Antibody Fv edits against the UPF0201 protein DRJ97_04070

The target is UPF0201 protein DRJ97_04070, from the TACK group of archaea; the sequence used may be one domain of it.

Target sequence: MGRVTVTVELHPTEDEDKVRRAVENVLEASEWRVEEEGDGLKRLVAASTLHGLNRMREKLRRQRTLDAARYMMKRFSTPDKLVFYLHKQAAYAGYVVFCLPEGESPLGPIEVVVEAQDLKKALDWLAPPTSEGKPKYEVPMPEDP

Starting antibody Fv, VH and VL, each numbered sequentially from its first residue: VH: EVQLVQSGAEVKKPGESLKISCKGSGYTFTNYVMHWVRQAPGQRLEWMGSIHPYNGVTAYNQKFKDRFVFSLDTSVSTAYLQISSLKAEDTAVYYCARLPYKDGDYWGQGTTVTVSS VL: DIQMTQSPSSVSASVGDRVTITCSASQGIDDELNWYQQKPGKAPKLLIYHASTLQSGVPSRFSGSGSGTDFTLTISSLQPEDFATYYCQYDFLYPYTFGGGTKLEIK

Predicted structure:
Amino acid sequence: MGRVTVTVELHPTEDEDKVRRAVENVLEASEWRVEEEGDGLKRLVAASTLHGLNRMREKLRRQRTLDAARYMMKRFSTPDKLVFYLHKQAAYAGYVVFCLPEGESPLGPIEVVVEAQDLKKALDWLAPPTSEGKPKYEVPMPEDP
Amino acid sequence: EVQLVQSGAEVKKPGESLKISCKGSGYTFTNYVMHWVRQAPGQRLEWMGSIHPYNGVTAYNQKFKDRFVFSLDTSVSTAYLQISSLKAEDTAVYYCARLPYKDGDYWGQGTTVTVSS
Amino acid sequence: DIQMTQSPSSVSASVGDRVTITCSASQGIDDELNWYQQKPGKAPKLLIYHASTLQSGVPSRFSGSGSGTDFTLTISSLQPEDFATYYCQYDFLYPYTFGGGTKLEIK
Repeated sequence: MGRVTVTVELHPTEDEDKVRRAVENVLEASEWRVEEEGDGLKRLVAASTLHGLNRMREKLRRQRTLDAARYMMKRFSTPDKLVFYLHKQAAYAGYVVFCLPEGESPLGPIEVVVEAQDLKKALDWLAPPTSEGKPKYEVPMPEDP
Repeated sequence: EVQLVQSGAEVKKPGESLKISCKGSGYTFTNYVMHWVRQAPGQRLEWMGSIHPYNGVTAYNQKFKDRFVFSLDTSVSTAYLQISSLKAEDTAVYYCARLPYKDGDYWGQGTTVTVSS
Repeated sequence: DIQMTQSPSSVSASVGDRVTITCSASQGIDDELNWYQQKPGKAPKLLIYHASTLQSGVPSRFSGSGSGTDFTLTISSLQPEDFATYYCQYDFLYPYTFGGGTKLEIK
């Protein structure tokens, strides 16, 4: 079972509850905390297990956006982490939309970091390879470490 | 349009240090992972590792964890490779690169490092 | 770590020949393999990504095929500018690894 960390900026012009809702619309998160950044800027940080990604996983299939998801998750990965960025306003509307870390999501993106011992299985579970927009196969959620 | 320009060739003695720069232009520097690749004379390409300019996170090939350090100055869109305690076996061409995604690859011109007594 | 084994290590061919280069992965990598061309003194240049997708601006005489563990790069009719060293590369998750290279020489 892996760990998921979610980070999103909270700007002085934003409502904290609405920013939390944007995140919760697309994934399940808990252990919310607020970090001060200065000049009225804050960062909301939350966590979950891989189970918290089920909502996003289901939305990717309904939206038929697995190809884009797989590409964007791979793009920013490190040896032990999947790292990806979601459009904050789209998330508030209930859609999972991947974006670049700068220049695409007004007032910053939702950053999602997934840590798992078997990152390939985690990625294949979230966003497997597709043929004509449908998964070529489905794999179970990776077991703990 | 997209360019990666590296610092010039270096001739060094064993035990010395050096720092190679790689300046990116024509794109948003923080949106693309920067990779370092080494090629010793007559040898294959070796992926050394990467650095993510948005969050500073590095990943090193296990072979290159000891004397090689990646760093950034995002204010000037520049990545750095620092090599300490140089050895003769560090003689190689060092490349910075944006490795391929849907929109292609971009490589620096390479920095030739010669380590000899 | 994924190891990439290329063969042959070198090949001599004439202009107009069909040339095939192979690359084997030490374990299954789906289609997460790239092909690069490198000329002496130059940085590598991407030819094919995702095993079979031709990079923009690359001549159609280049093609890639394969999935799983076995991959091929094919040049259907060799041109003078194709004499170079060719590398396959695994790039799905770190560490990335390159094959040993195949040097294509004029006969």

The structures described here were computed, and so was every binding effect; none of it was measured.

The first candidate carried P to T at position 100 of VH, in CDR-H3. P100 had no steady contact with the target. The predicted affinity of the binder for the target increased relative to the starting design, so T100 was carried forward. T100 itself made only slight contact with the target's Y71 and R75. The larger change was next to it in the model, where VH D103 now hydrogen-bonded to and packed against Y71 and formed a salt bridge with R75. Replacing the rigid proline may have let the loop adjust so that D103 could reach these residues.

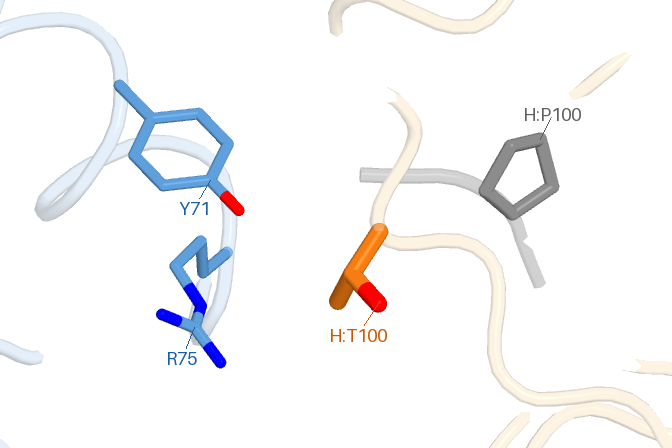
VH P100T in close-up, with the old side chain in gray, the new one in orange and the target's Y71 and R75 in blue. Only one of the repeated predictions is pictured each time, with dashes for its possible hydrogen bonds; some don't hold up in repeat predictions, and the text doesn't count them.

Next came Y to L at position 101 of VH, also in CDR-H3. In the working design, Y101 laid its aromatic side chain against the target's Y71. Carrying L101, the complex was predicted to be far less stable than the working design, and the edit was dropped. The model gave no reliable placement for the leucine, so its contacts can't be read. Losing an aromatic partner for Y71 is a plausible part of the cost.

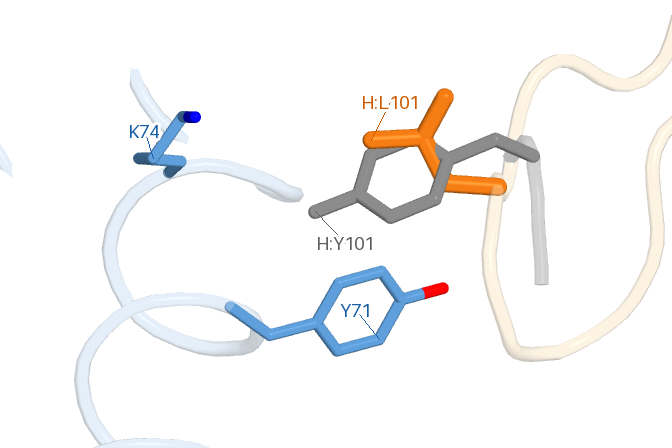
VH Y101L in close-up, with the target's Y71 and K74.

The following candidate changed H to I at position 52 of VH, in CDR-H2. H52 packed on the target's F76 and hydrogen-bonded to Y85. Association with the target was predicted to be about on par with the working design, which stayed as it was. I52 kept the packing on F76 but, having no polar group, could not keep the hydrogen bond. Elsewhere, VL L93 gained contact with the target's L82, while VL Y94 lost its contacts with S77 and T78. These gains and losses may roughly have cancelled out.

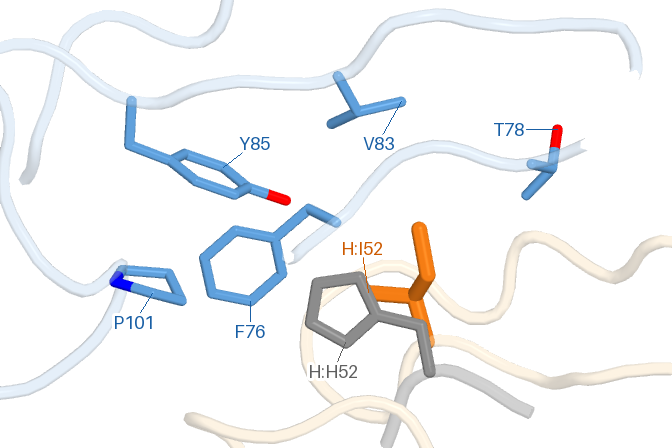
VH H52I in close-up, with the target's F76, T78, V83, Y85 and P101.

Position 101 of VH was then revisited with Y to F, a change that keeps the aromatic ring and removes only the hydroxyl. Y101 was still packed on the target's Y71. For the F101 variant, we'd expect binding to be far weaker than the working design's, and Y101 was retained. The phenylalanine could not be placed with confidence. The contacts don't explain the size of the loss, since Y101 had shown packing but no hydrogen bond to the target.

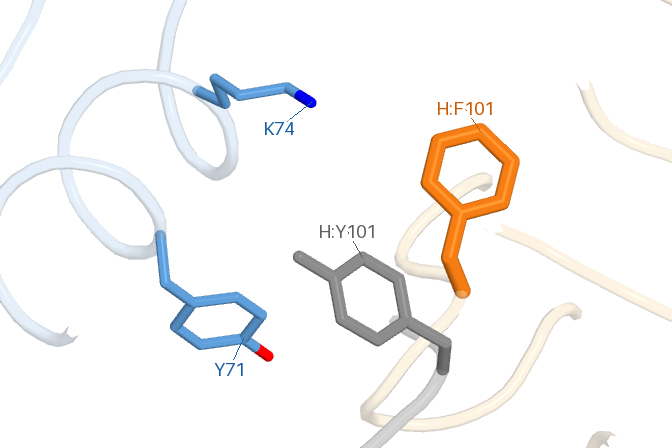
VH Y101F in close-up, with the target's Y71 and K74.

The next edit was D to S at position 103 of VH. D103 hydrogen-bonded to the target's Y71, packed on it, and formed a salt bridge with R75. Predicted affinity fell far below that of the working design, and D103 stayed. The position of S103 was too uncertain to assign contacts. Serine is polar but uncharged, so it cannot replace the salt bridge to R75, which probably accounts for some of the loss.

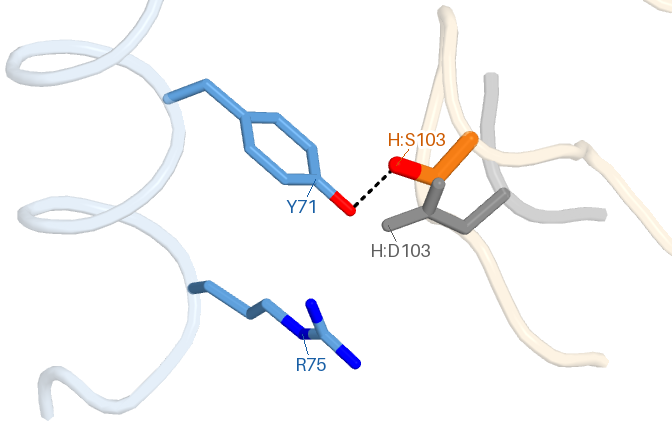
VH D103S in close-up, with the target's Y71 and R75.

Attention moved to VL, with E to W at position 32 in CDR-L1. E32 formed salt bridges with two basic target residues, R70 and K74. With W32 in place, the modelled complex appeared far less stable than the working design, and the edit was not kept. The tryptophan had no dependable position in the model. It is bulky and carries no charge, so it could not have answered the positive charges that E32 had paired with.

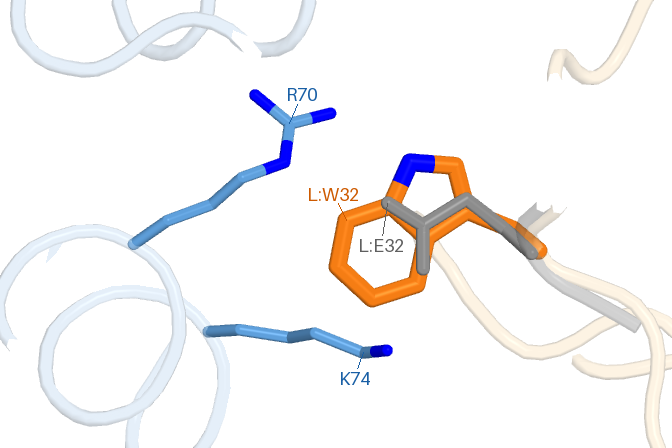
VL E32W in close-up, with the variant laid onto the earlier design's pose and the target's R70 and K74 shown.

Another VL candidate carried F to L at position 92, in CDR-L3. F92 packed on the target's R70, K74, K120 and L123. The association was predicted to be strongly favored over the working design, and L92 became part of it. L92 still packed on K74, K120 and L123, though not on R70. Two backbone hydrogen bonds appeared, from VH T100 to the target's Y71 and from VL D91 to K74. In exchange, VH H52 lost its hydrogen bond to Y85 and VL Y94 lost its contacts with S77. The smaller side chain may have allowed a better fit between the surfaces.

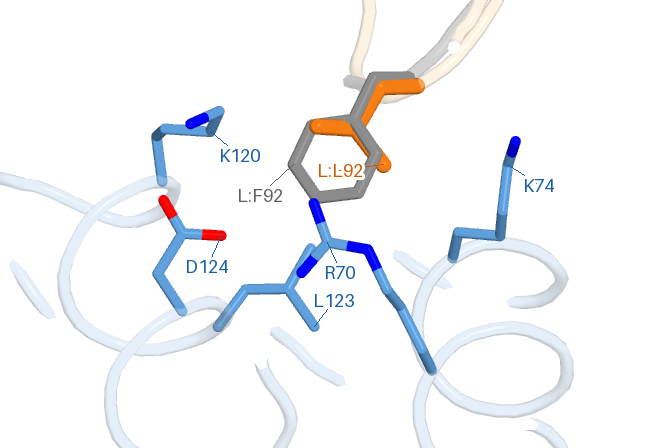
VL F92L in close-up, with the target's R70, K74, K120, L123 and D124.

VH position 101 was tried again, this time with Y to R. Y101 continued to pack on the target's Y71. We'd expect the R101 variant to bind far more weakly than the working design, so Y101 remained. R101 made no steady contact with the target, and the backbone hydrogen bond from VL D91 to K74 was lost. Arginine adds positive charge near a target surface that already has R70, K74 and R75, which probably counted against it.

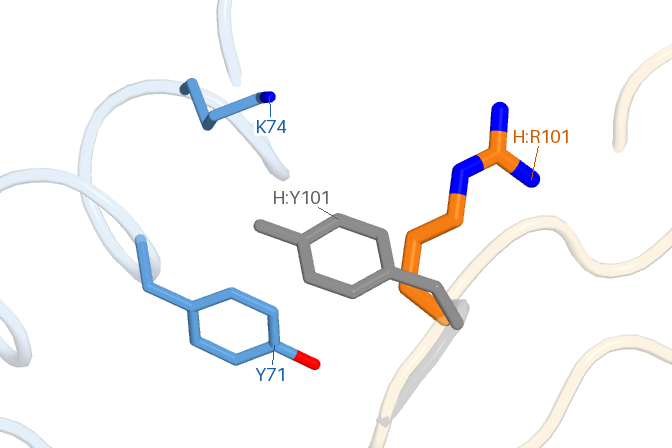
VH Y101R in close-up, with the target's Y71 and K74.

In CDR-H2, A to F was tested at position 59 of VH. A59 packed on the target's P79. Predicted affinity dropped far below the working design's, and the alanine was kept. F59 still packed on P79, and VL D31 gained a salt bridge with K136. However, VL L93 lost contact with L119 and VL Y94 lost contact with T78. The extra bulk may have shifted the binder enough to disturb the light-chain contacts.

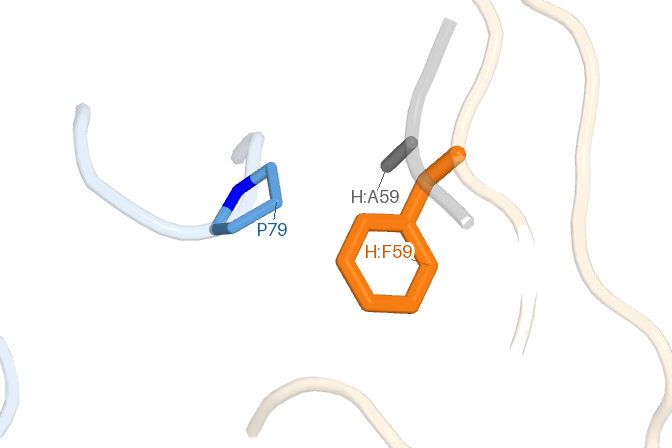
VH A59F in close-up, with the target's P79.

The next candidate changed Y to G at position 54 of VH, also in CDR-H2. Y54 packed on the target's Y85 and P101. Carrying G54, the complex was predicted to be far less stable than the working design, which was left unchanged. Glycine has no side chain, and here it made no steady contact. The backbone hydrogen bond from VH T100 to Y71 also disappeared. The lost packing is the likeliest direct cost.

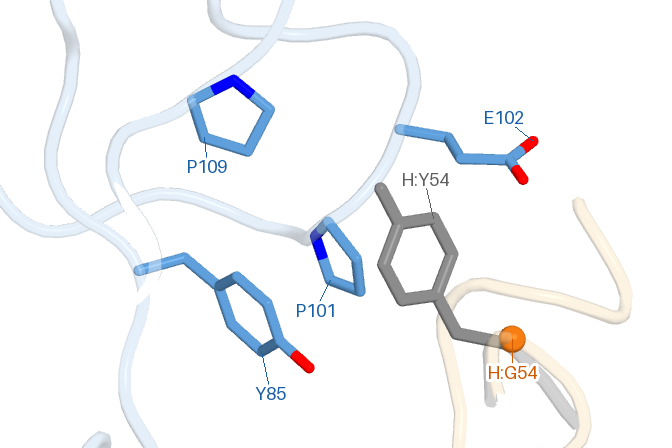
VH Y54G in close-up, with the target's Y85, P101, E102 and P109.

D to A was then tried at position 30 of VL, in CDR-L1. D30 packed on the target's P129 and Y137 and hydrogen-bonded to Y137. The association was predicted to be strongly disfavored relative to the working design, and D30 was kept. A30 had no steady contact with the target. Alanine is small and cannot hydrogen-bond through its side chain, which fits the loss of the link to Y137.

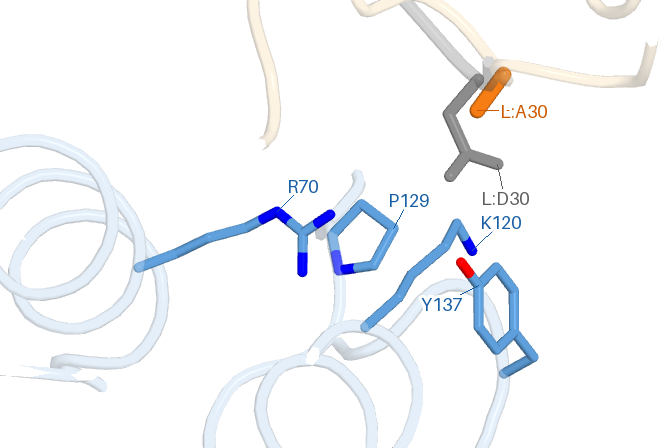
VL D30A in close-up, with the target's R70, K120, P129 and Y137.

Returning to VH position 54, the next edit was Y to T. Y54 was still packed on Y85 and P101. For the T54 variant, we'd expect binding to be weaker than the working design's, a clear loss, and the edit was not adopted. T54 kept contact with P101 but not with Y85. Threonine is probably too small to cover both residues as tyrosine does.

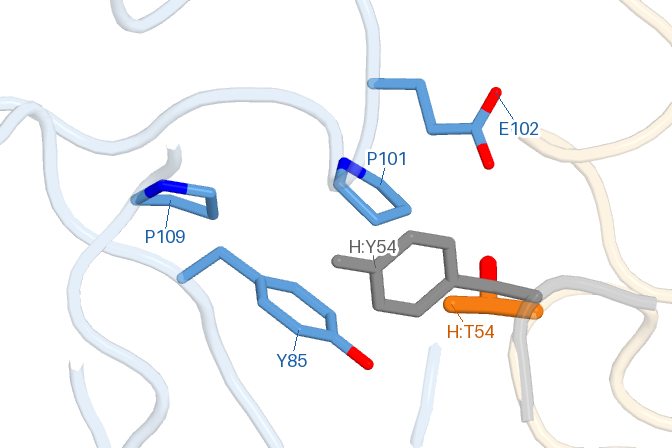
VH Y54T in close-up, with the target's Y85, P101, E102 and P109.

Y to L at the same VH position offered a larger, purely hydrophobic side chain in place of Y54 and its packing on Y85 and P101. Predicted affinity was far lower than the working design's, and Y54 stayed. L54 packed on Y85, P101 and also E102, so the direct contacts don't explain the drop. The model did lose the backbone hydrogen bond from VH T100 to Y71, but whether that accounts for the result is unclear.

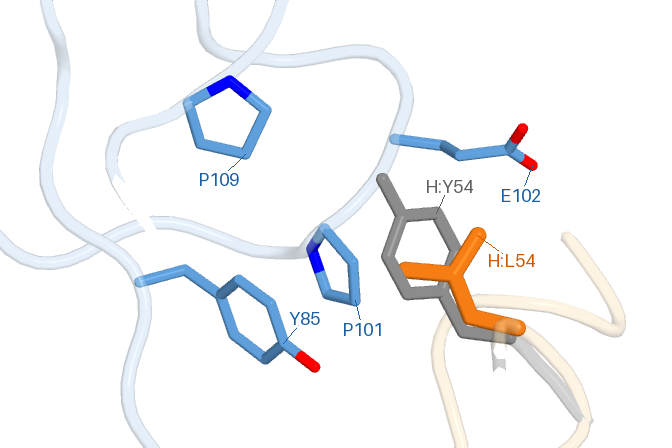
VH Y54L in close-up, with the target's Y85, P101, E102 and P109.

At VL position 92, L to W was tested. L92 packed on the target's K74, K120 and L123. With W92, the modelled complex appeared far less stable than the working design, and L92 was retained. The tryptophan's placement was too uncertain to interpret. Its size is a reasonable suspect, given that the smaller leucine had been predicted to do better than phenylalanine here.

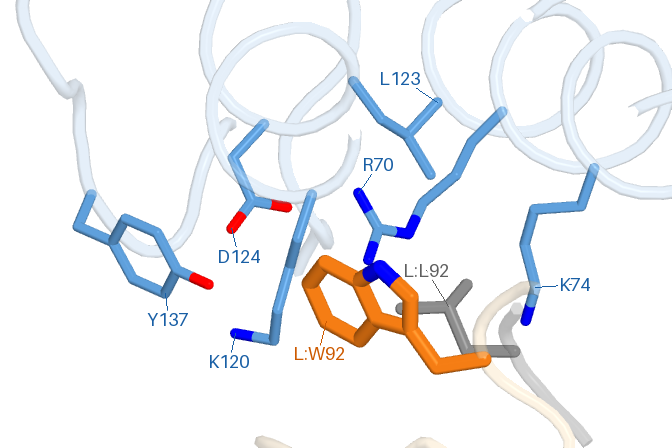
VL L92W in close-up, with the target's R70, K74, K120, L123, D124 and Y137.

The next candidate carried H to F at position 52 of VH. By this stage H52 packed on F76 alone. The association was predicted to be favored over the working design, a clear gain, and F52 was carried forward. F52 packed on both F76 and P101. Its larger, nonpolar aromatic ring probably suits these two hydrophobic residues.

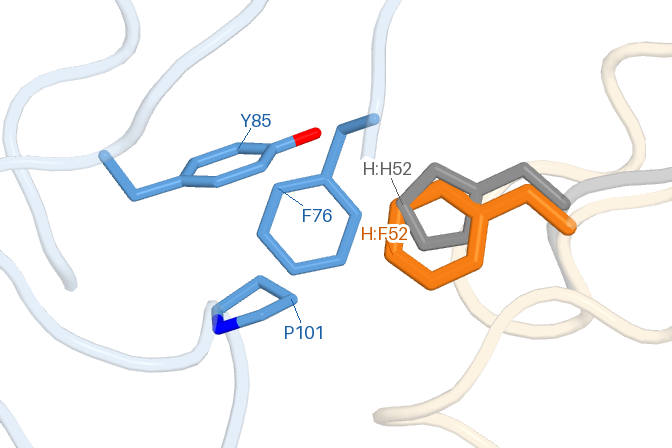
VH H52F in close-up, with the target's F76, Y85 and P101.

With F52 in place, D to A at VL position 30 was tried again. D30 now formed a salt bridge with K120, packed on P129 and Y137, and hydrogen-bonded to Y137, although it also sat close to the like-charged D124. We'd expect the A30 variant to bind more weakly than the working design, again a clear loss, so D30 stayed. A30 made only slight contact with P129 and Y137. Losing the charge pair and the hydrogen bond probably outweighed any relief from D124.

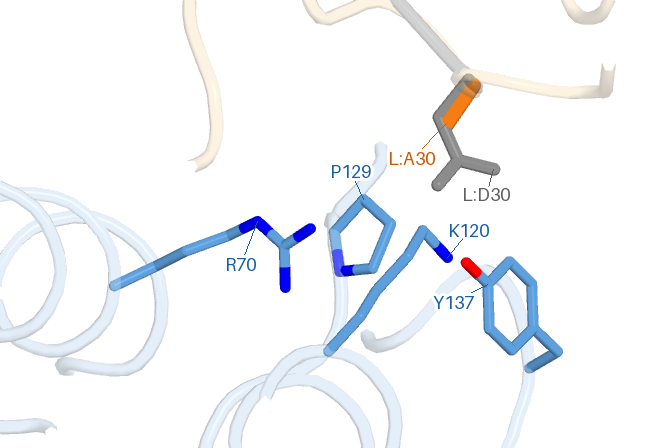
VL D30A in close-up, with the target's R70, K120, P129 and Y137.

The best design overall therefore carries three edits to the starting Fv: P100T and H52F in VH, and F92L in VL. It is predicted to bind far better than the starting design.

Final design, VH and VL: VH: EVQLVQSGAEVKKPGESLKISCKGSGYTFTNYVMHWVRQAPGQRLEWMGSIFPYNGVTAYNQKFKDRFVFSLDTSVSTAYLQISSLKAEDTAVYYCARLTYKDGDYWGQGTTVTVSS VL: DIQMTQSPSSVSASVGDRVTITCSASQGIDDELNWYQQKPGKAPKLLIYHASTLQSGVPSRFSGSGSGTDFTLTISSLQPEDFATYYCQYDLLYPYTFGGGTKLEIK

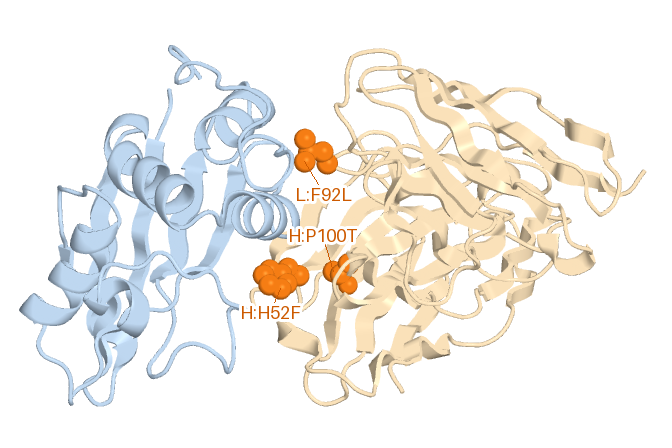
The whole final complex, with the target in pale blue, the binder in pale orange and the side chains that differ from the start as orange spheres.

What this target wants, as far as the predictions show, is acidic side chains facing its basic patch and well-sized nonpolar or aromatic ones beside it. In VH, the predictions favor D103 for R75 and Y71, and tyrosine at 101 against Y71; leucine, phenylalanine and arginine all did far worse there, though the failure of phenylalanine remains unexplained. Tyrosine is also favored at 54, over Y85 and P101. Glycine, threonine and leucine all fell short, and leucine did so despite keeping the packing. At 52, phenylalanine suits F76 and P101, while isoleucine merely matched histidine in an earlier background. Position 59 favors small alanine over phenylalanine, and threonine is preferred to proline at 100.

In VL, the predictions favor keeping acids at 30 and 32, where D30 serves K120 and Y137 and E32 serves R70, with K74 also in reach in some models. Position 92 calls for a mid-sized nonpolar side chain: leucine was predicted to beat both phenylalanine and tryptophan. The things to avoid are added positive charge near R70, K74 and R75, the loss of the acids that face them, and bulk at VH 59 or VL 92. Contacts alone are an incomplete guide, because some edits that kept their packing were still predicted to bind far worse.